The target is an insect profilin, a small actin-binding protein. The site combines the edge of its β-sheet with nearby helices and loops, and the binder is a 63-residue minibinder with three strands and a helix.

Target sequence: MTVFFLLQVSKEELAKLVQGFEKQDILTSSGVTLAGNRYIYLSGTDRVIRAKLGKVGVHCMKTTQAVVVSLYEDPIQPQQAASVVEKLGDYLITCGY

Starting binder: QNNKIYYVPLYILSLKNGKISVFKAYAAILENDGGMEVILVLVEEDEDAEELLEPVKKLSKKQ

A model of the two together, with the target as the first chain:
């Protein structure tokens, strides 16, 4: 069974992630830190950030009031994580979130 | 046919009034010869989530 990992993201980690959507060099130089784990930045846009640490991938999407995050590993492929994260994120945006 | 189901944990992180709220969801991916189907399943965490999660709850129930 896949167990939900309790993701305890600090305010500082979330604020830095949010800033990184607009100013990506923050993340390219320091990585994406979530719950004390530092993921290596792979790519991003003003809405989407991708990172990884070992075999764990991270896909983040910014919405109006939130950030949708998936932490994934095999057998989940990056495209699958992107699809589910962005489908939810797009829906939240249409609802004002 | 060979149907595969994958579970993708999702987190919705919100910062409101200096407070971080974390909401958990699964997406179930059904993969077969015809492509990929995504079903979103929301796992409620607490009462602080209600305002943000209402549209997500609607999406889950519509599945």
């Amino acid at each position: 069974m896949t167990v939900f990992f309790l993701l305890q993201v600090s305010k500082e980690e979330l604020a830095k992630l949010v800033q990184g959507f607009e100013k990506q060099d923050i993340l390219t130089s320091s990585g994406v830190t979530l719950a004390g784990n530092r993921y290596i930045y792979l790519s991003g846009t003003d809405r989407v950030i991708r990172a990884k640490l070992g075999k764990v991938g991270v896909h983040c999407m910014k919405t109006t009031q939130a950030v949708v995050v998936s932490l994934y590993e095999d057998p989940i492929q990056p495209q699958q994580a992107a699809s589910v994260v962005e489908k939810l994120g797009d829906y939240l945006i249409t609802c004002g979130y | 046919q060979n149907n595969k189901i994958y579970y993708v944990p999702l987190y919705i992180l919100s910062l409101k009034n200096g407070k971080i709220s974390v909401f958990k969801a699964y997406a179930a991916i059904l993969e077969n010869d015809g492509g990929m189907e995504v079903i979103l399943v929301l796992v409620e965490e607490d009462e602080d989530a209600e305002e943000l999660l209402e549209p997500v709850k609607k999406l889950s129930k519509k599945q």

All structures and effects here come from computation, and none from experiment. Each round makes one or more replacements in the parent, the best design so far. The starting binder's first strand pairs with the target's sheet edge, while its helix lies against the target's C-terminal helix.

Is V8→T with L15→K predicted to improve on the parent? No, it is a step backward. In the parent, first-strand V8 rests against the target's I76 and V84, while loop residue L15 only grazes the target. The variant cannot be placed reliably. Added polarity at a nonpolar contact may hurt, but either replacement could be responsible.

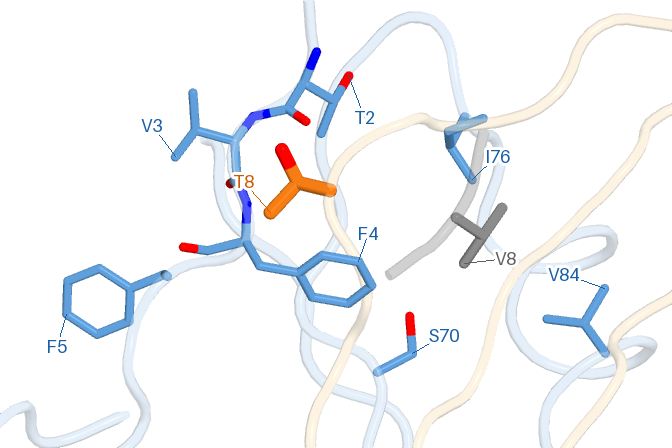
V8→T, overlaid on the parent's pose near the target's F4, I76 and V84, with the old side chain gray, the new one orange and target residues blue. The close-ups each come from a single predicted structure, whose polar contacts are dashed; some don't hold up in repeat predictions, and the text doesn't count them.

Suppose L13→Y and I20→T are introduced: what happens to predicted binding? Probably very little. On the first strand, tyrosine keeps leucine's contacts with the target's V9, L14 and V69 and its backbone pairing with V67, and hydrogen-bonds to the backbone of target L7. The smaller loop threonine retains target L14 but loses S10 and K11. Gains and losses may cancel, and the parent stays.

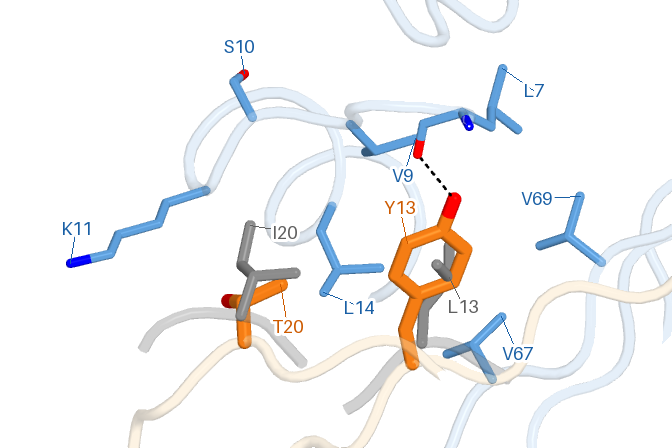
L13→Y and I20→T with the target's L7, V9, K11 and L14.

Is A25→G tolerated without loss of predicted affinity? Yes, it is essentially unchanged, so the parent is kept. Either residue at this second-strand position only brushes the target's F4, suggesting that the methyl group contributes little.

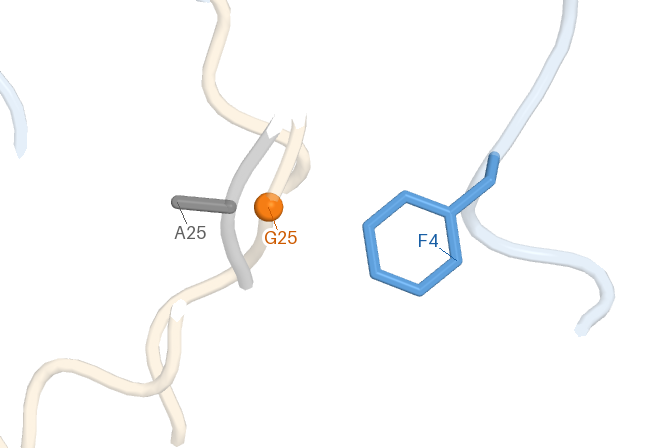
A25→G beside the target's F4.

Does A27→R with L40→Q bring stronger predicted binding? No, it weakens. Second-strand A27 sits against the target's V84, and third-strand L40 is just within reach of target L88. Long polar side chains plausibly suit this greasy surface poorly, though the variant has no dependable pose to show which matters.

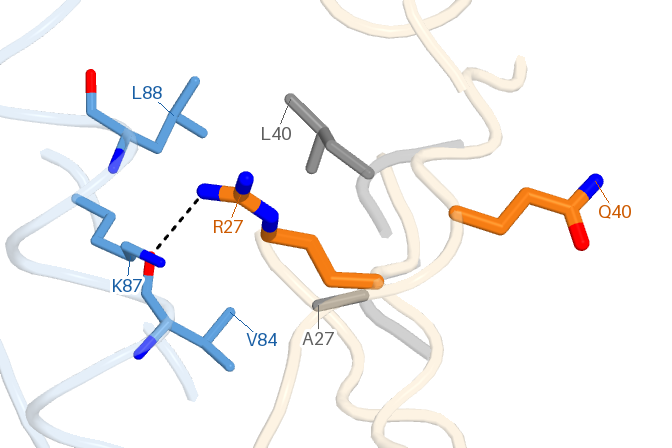
A27→R and L40→Q near the target's V84, K87 and L88.

Is the computed effect of K24→L enhancing, neutral or detrimental? Neutral. Leucine on the second strand meets the target's F4 as lysine does, so the charge seems unnecessary for that contact. Elsewhere, binder S14 gains contact with the target's Y97 as binder P55 loses it. The parent is unchanged.

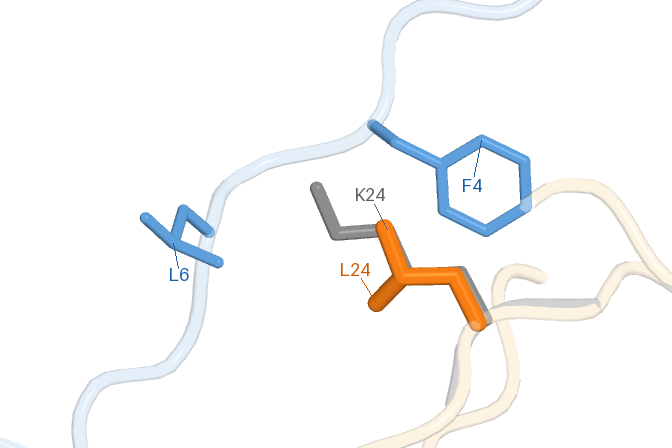
K24→L with the target's F4 and L6.

Is G18→A with V56→T expected to beat the parent? No, it does worse. The backbone of loop residue G18 hydrogen-bonds to the target's K11, and helix residue V56 nestles against target L88 and L92. Alanine might strain the loop, or threonine might put a hydroxyl among leucines; with no trustworthy pose, both remain conjecture.

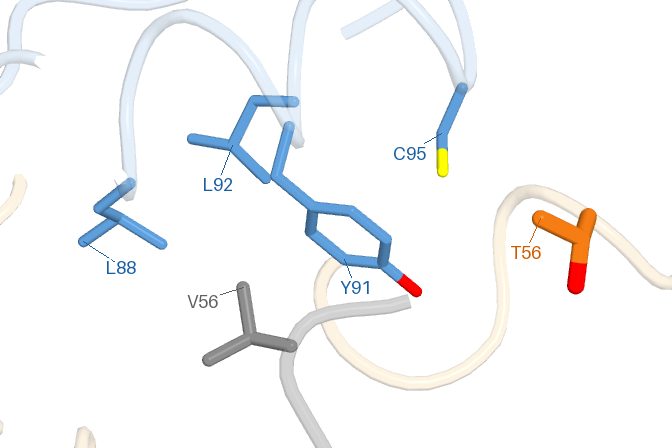
V56→T, superimposed on the parent's pose, by the target's L88, Y91 and L92.

What would L52→R do to modelled binding? Probably little, and it is not adopted. Leucine in the binder's helix leans on the target's Y97, whereas arginine hardly reaches it. Binder L53 takes up contact with that ring, which may compensate.

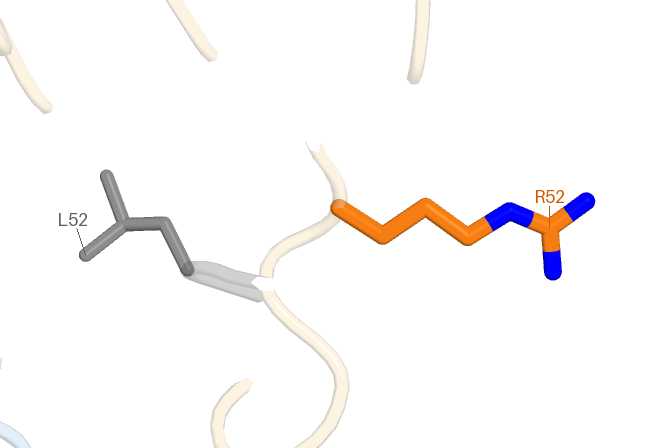
L52→R, with the parent laid onto the new pose and no target residue near enough to draw.

Is L13→E tolerated? No, predicted affinity falls sharply. The first-strand leucine lies among the target's L7, V9, L14 and V69, and the glutamate variant finds no convincing pose. Since tyrosine is accepted here alongside I20→T, the likely problem is burying a charge in a hydrophobic pocket.

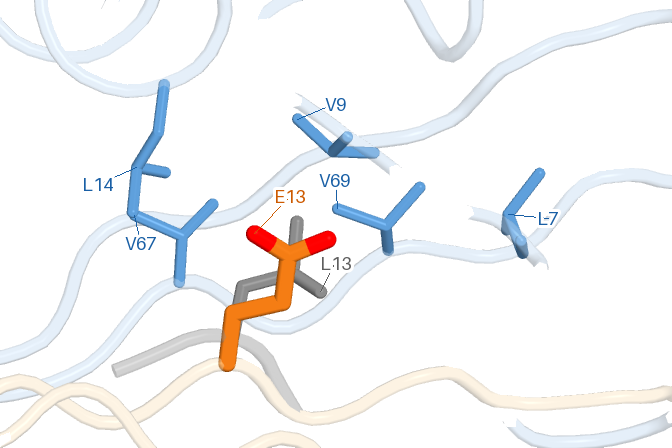
L13→E among the target's L7, V9, L14 and V69.

Does Y11→L strengthen predicted binding? Yes, and this variant becomes the parent. The first-strand tyrosine contacts the target's F4, F5, L7 and L71 and hydrogen-bonds to the F5 backbone. Leucine instead meets target L6 and V9, preserving the backbone pairing with V69. Binder P9 now pairs with target L71, and binder L15 reaches target V18. The smaller side chain apparently lets the strand settle better, outweighing the lost hydrogen bond.

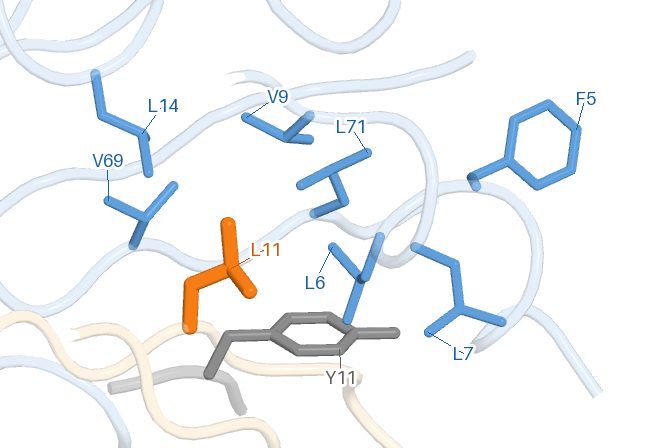
Y11→L with the target's F5, L6, V9, V69 and L71.

How should G35→L with P55→I be classed in the predictions? As enhancing, and both are carried forward. Loop glycine has no lasting target contact, but leucine reaches the target's V84. In the helix, isoleucine keeps proline's contacts with target Y91, C95 and Y97, though a backbone hydrogen bond to Y91 goes. Extra nonpolar burial or a more regular helix could explain the gain; neither replacement is tested alone.

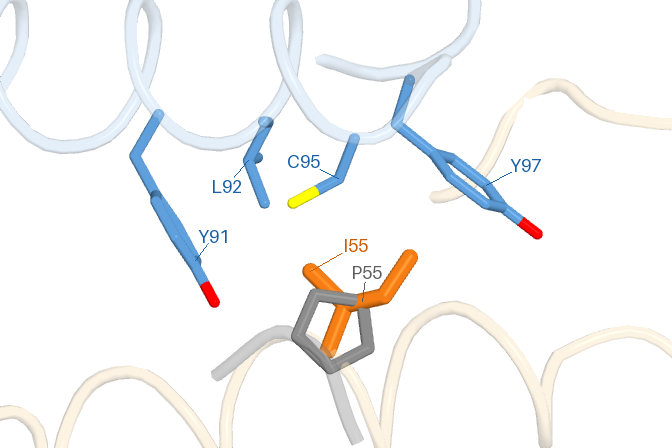
P55→I against the target's Y91, C95 and Y97.

Are L13→I and L35→V together a predicted improvement? No, they are a setback. Isoleucine keeps the first strand's contacts with the target's L14 and V67, while the shorter loop valine loses target V84. That points toward a need for reach at position 35, although isoleucine's different branching may also cost something.

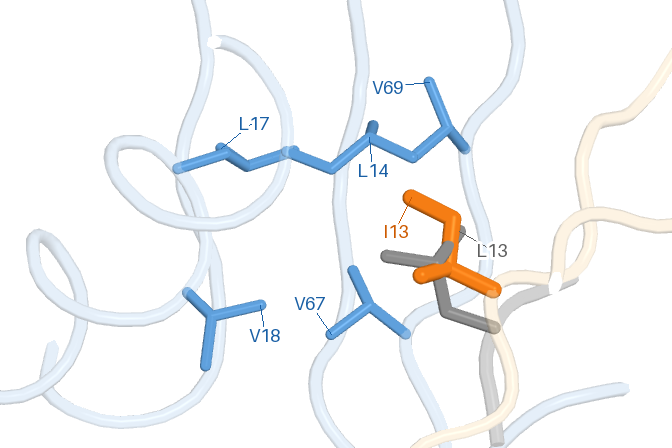
L13→I with the target's L14, V67 and V69.

Suppose the binder takes L15→Y and K62→F: how does binding respond? It is predicted to weaken greatly. Loop leucine fits against the target's V18, Q65, A66 and V67. Tyrosine loses V67 while reaching the target's L14 and hydrogen-bonding to the target's own K62. The pose shifts, and binder P9 loses its pairing with target L71. Binder position 62, in the helix, makes no steady contact either way, so crowding by tyrosine is the likelier, though unproven, cause.

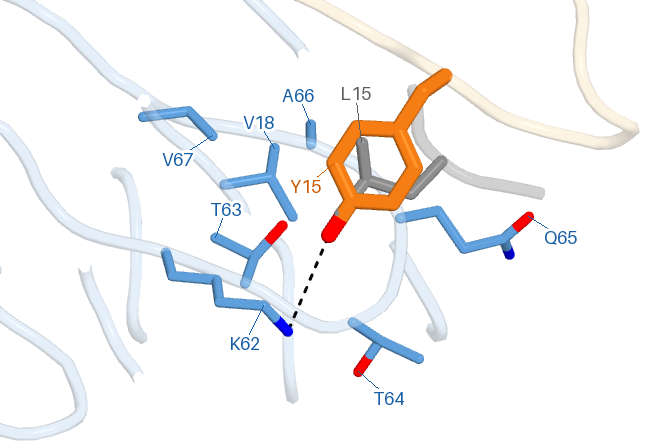
L15→Y near the target's V18, K62, Q65, A66 and V67.

Can K24→R and L59→Y be made without losing predicted affinity? Yes, it even improves, giving a new parent. Second-strand lysine lies against the target's L6 and L7; arginine keeps L6 and hydrogen-bonds to the backbones of target L6 and V9, as its guanidinium group is well suited to do. Helix tyrosine contacts target L88 and Y91, as leucine does. The new hydrogen bonds are an appealing explanation, but the credit cannot be divided.

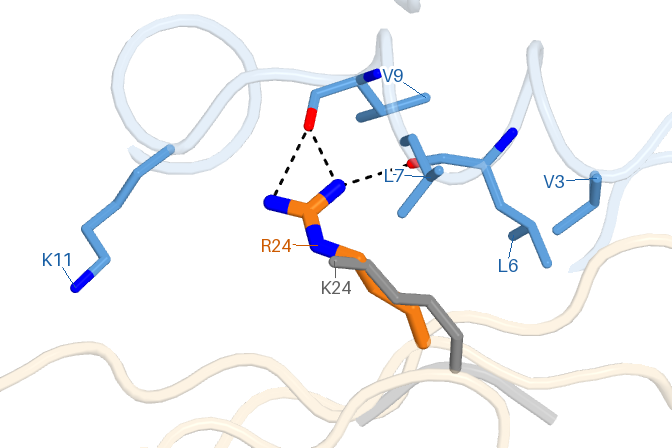
K24→R with the target's L6, L7 and V9.

Does L10→M with L42→E yield tighter modelled binding? No, it matches the parent, which stays. Methionine on the first strand reaches the target's V68 and L88, which leucine only skims. Third-strand position 42 remains at the fringe of target L7, perhaps explaining why a charge is tolerated. The added contacts bring no net benefit.

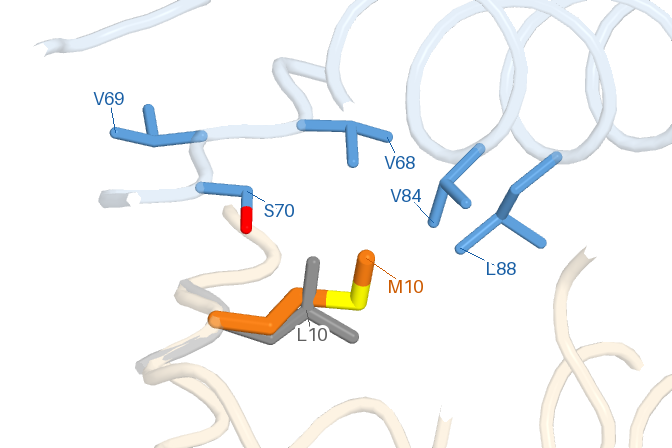
L10→M near the target's V68, V84 and L88.

Is I12→L predicted to be helpful, neutral or harmful? Harmful. First-strand isoleucine touches the target's L88, whereas leucine turns to target V68. Hydrogen bonds from binder P9 to target S70 and from binder Y26 to target T2 also disappear. Shape evidently matters, and β-branched isoleucine may hold the strand in a better position.

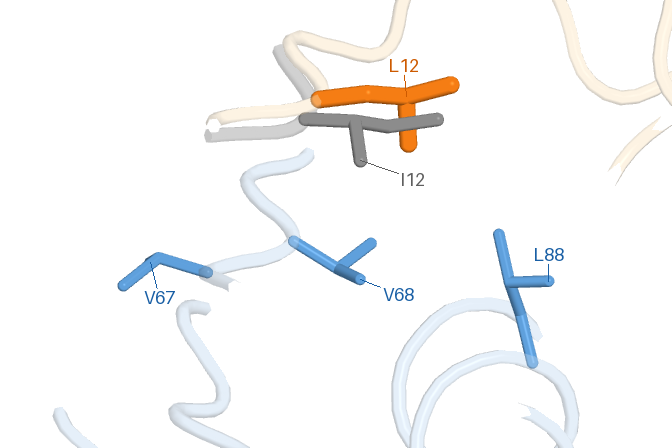
I12→L with the target's V67, V68 and L88.

Is V41→E with E44→D computed to outdo the parent? No, it falls behind. Third-strand valine contacts the target's L6, while glutamate meets target V3 instead. Loop residue E44 forms a salt bridge with target K11, which the shorter aspartate scarcely reaches. Either the charge on a nonpolar patch or the lost bridge could account for the decline.

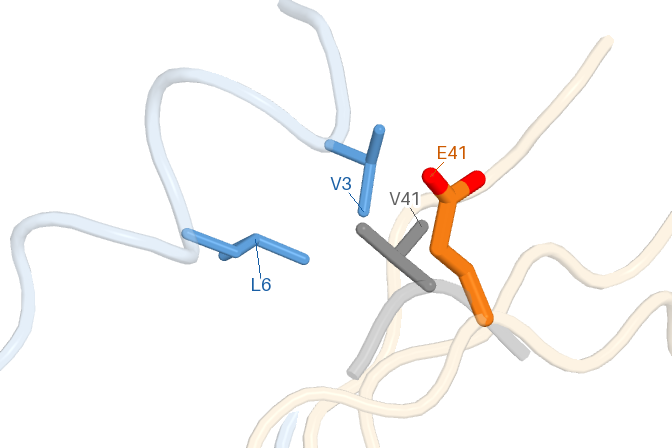
V41→E beside the target's V3 and L6.

What happens to predicted binding with A25→M and A27→W? It weakens. Both second-strand alanines are only marginally in contact. Methionine finds no steady partner, while tryptophan meets the target's I76, A81 and V84 and hydrogen-bonds to target S70. However, binder Y6 loses target I76, and binder P9 loses side-chain contact with target L6 and L71. The large ring may displace the first strand, though methionine's part is unresolved.

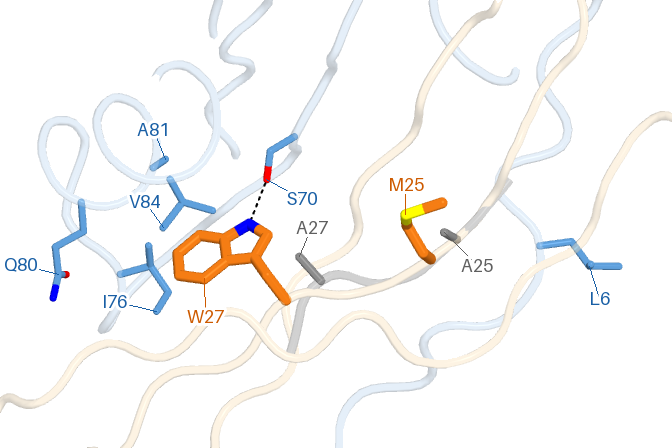
A25→M and A27→W with the target's L6, S70, I76 and V84.

The best design overall carries Y11→L, G35→L, P55→I, K24→R and L59→Y. It has a confidently modelled interface and is predicted to bind far better than the starting binder.

Final binder: QNNKIYYVPLLILSLKNGKISVFRAYAAILENDGLMEVILVLVEEDEDAEELLEIVKKYSKKQ

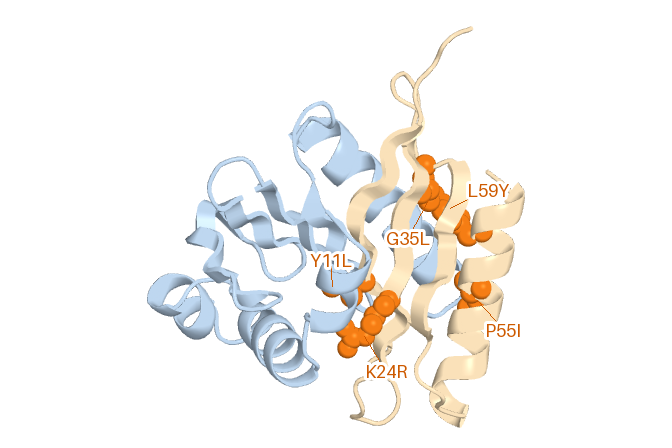
The final complex, with the target pale blue, the binder pale orange and side chains that differ from the start as orange spheres.

For this target, the predictions favor a binder strand whose backbone pairs, at positions 9, 11, 13 and 15, with the target's L71, V69, V67 and Q65. Along that strand, they prefer leucine to tyrosine at 11, isoleucine to leucine at 12, and an uncharged, largely hydrophobic side chain at 13. Leucine at 15 suits the patch around target V18.

With less certainty, because these replacements come in pairs, they favor leucine at binder position 35 to reach target V84, and isoleucine, valine and tyrosine at 55, 56 and 59 near the target's C-terminal helix. On the same terms, they favor arginine at 24 to bond with the target's N-terminal backbone, valine at 41 against target L6, and glutamate at 44 to reach target K11.

Above all, the predictions argue against a buried negative charge at binder position 13. They also caution against polar groups on the nonpolar patches and bulky residues at 15 and 27, where new contacts can come at the expense of the first strand's fit.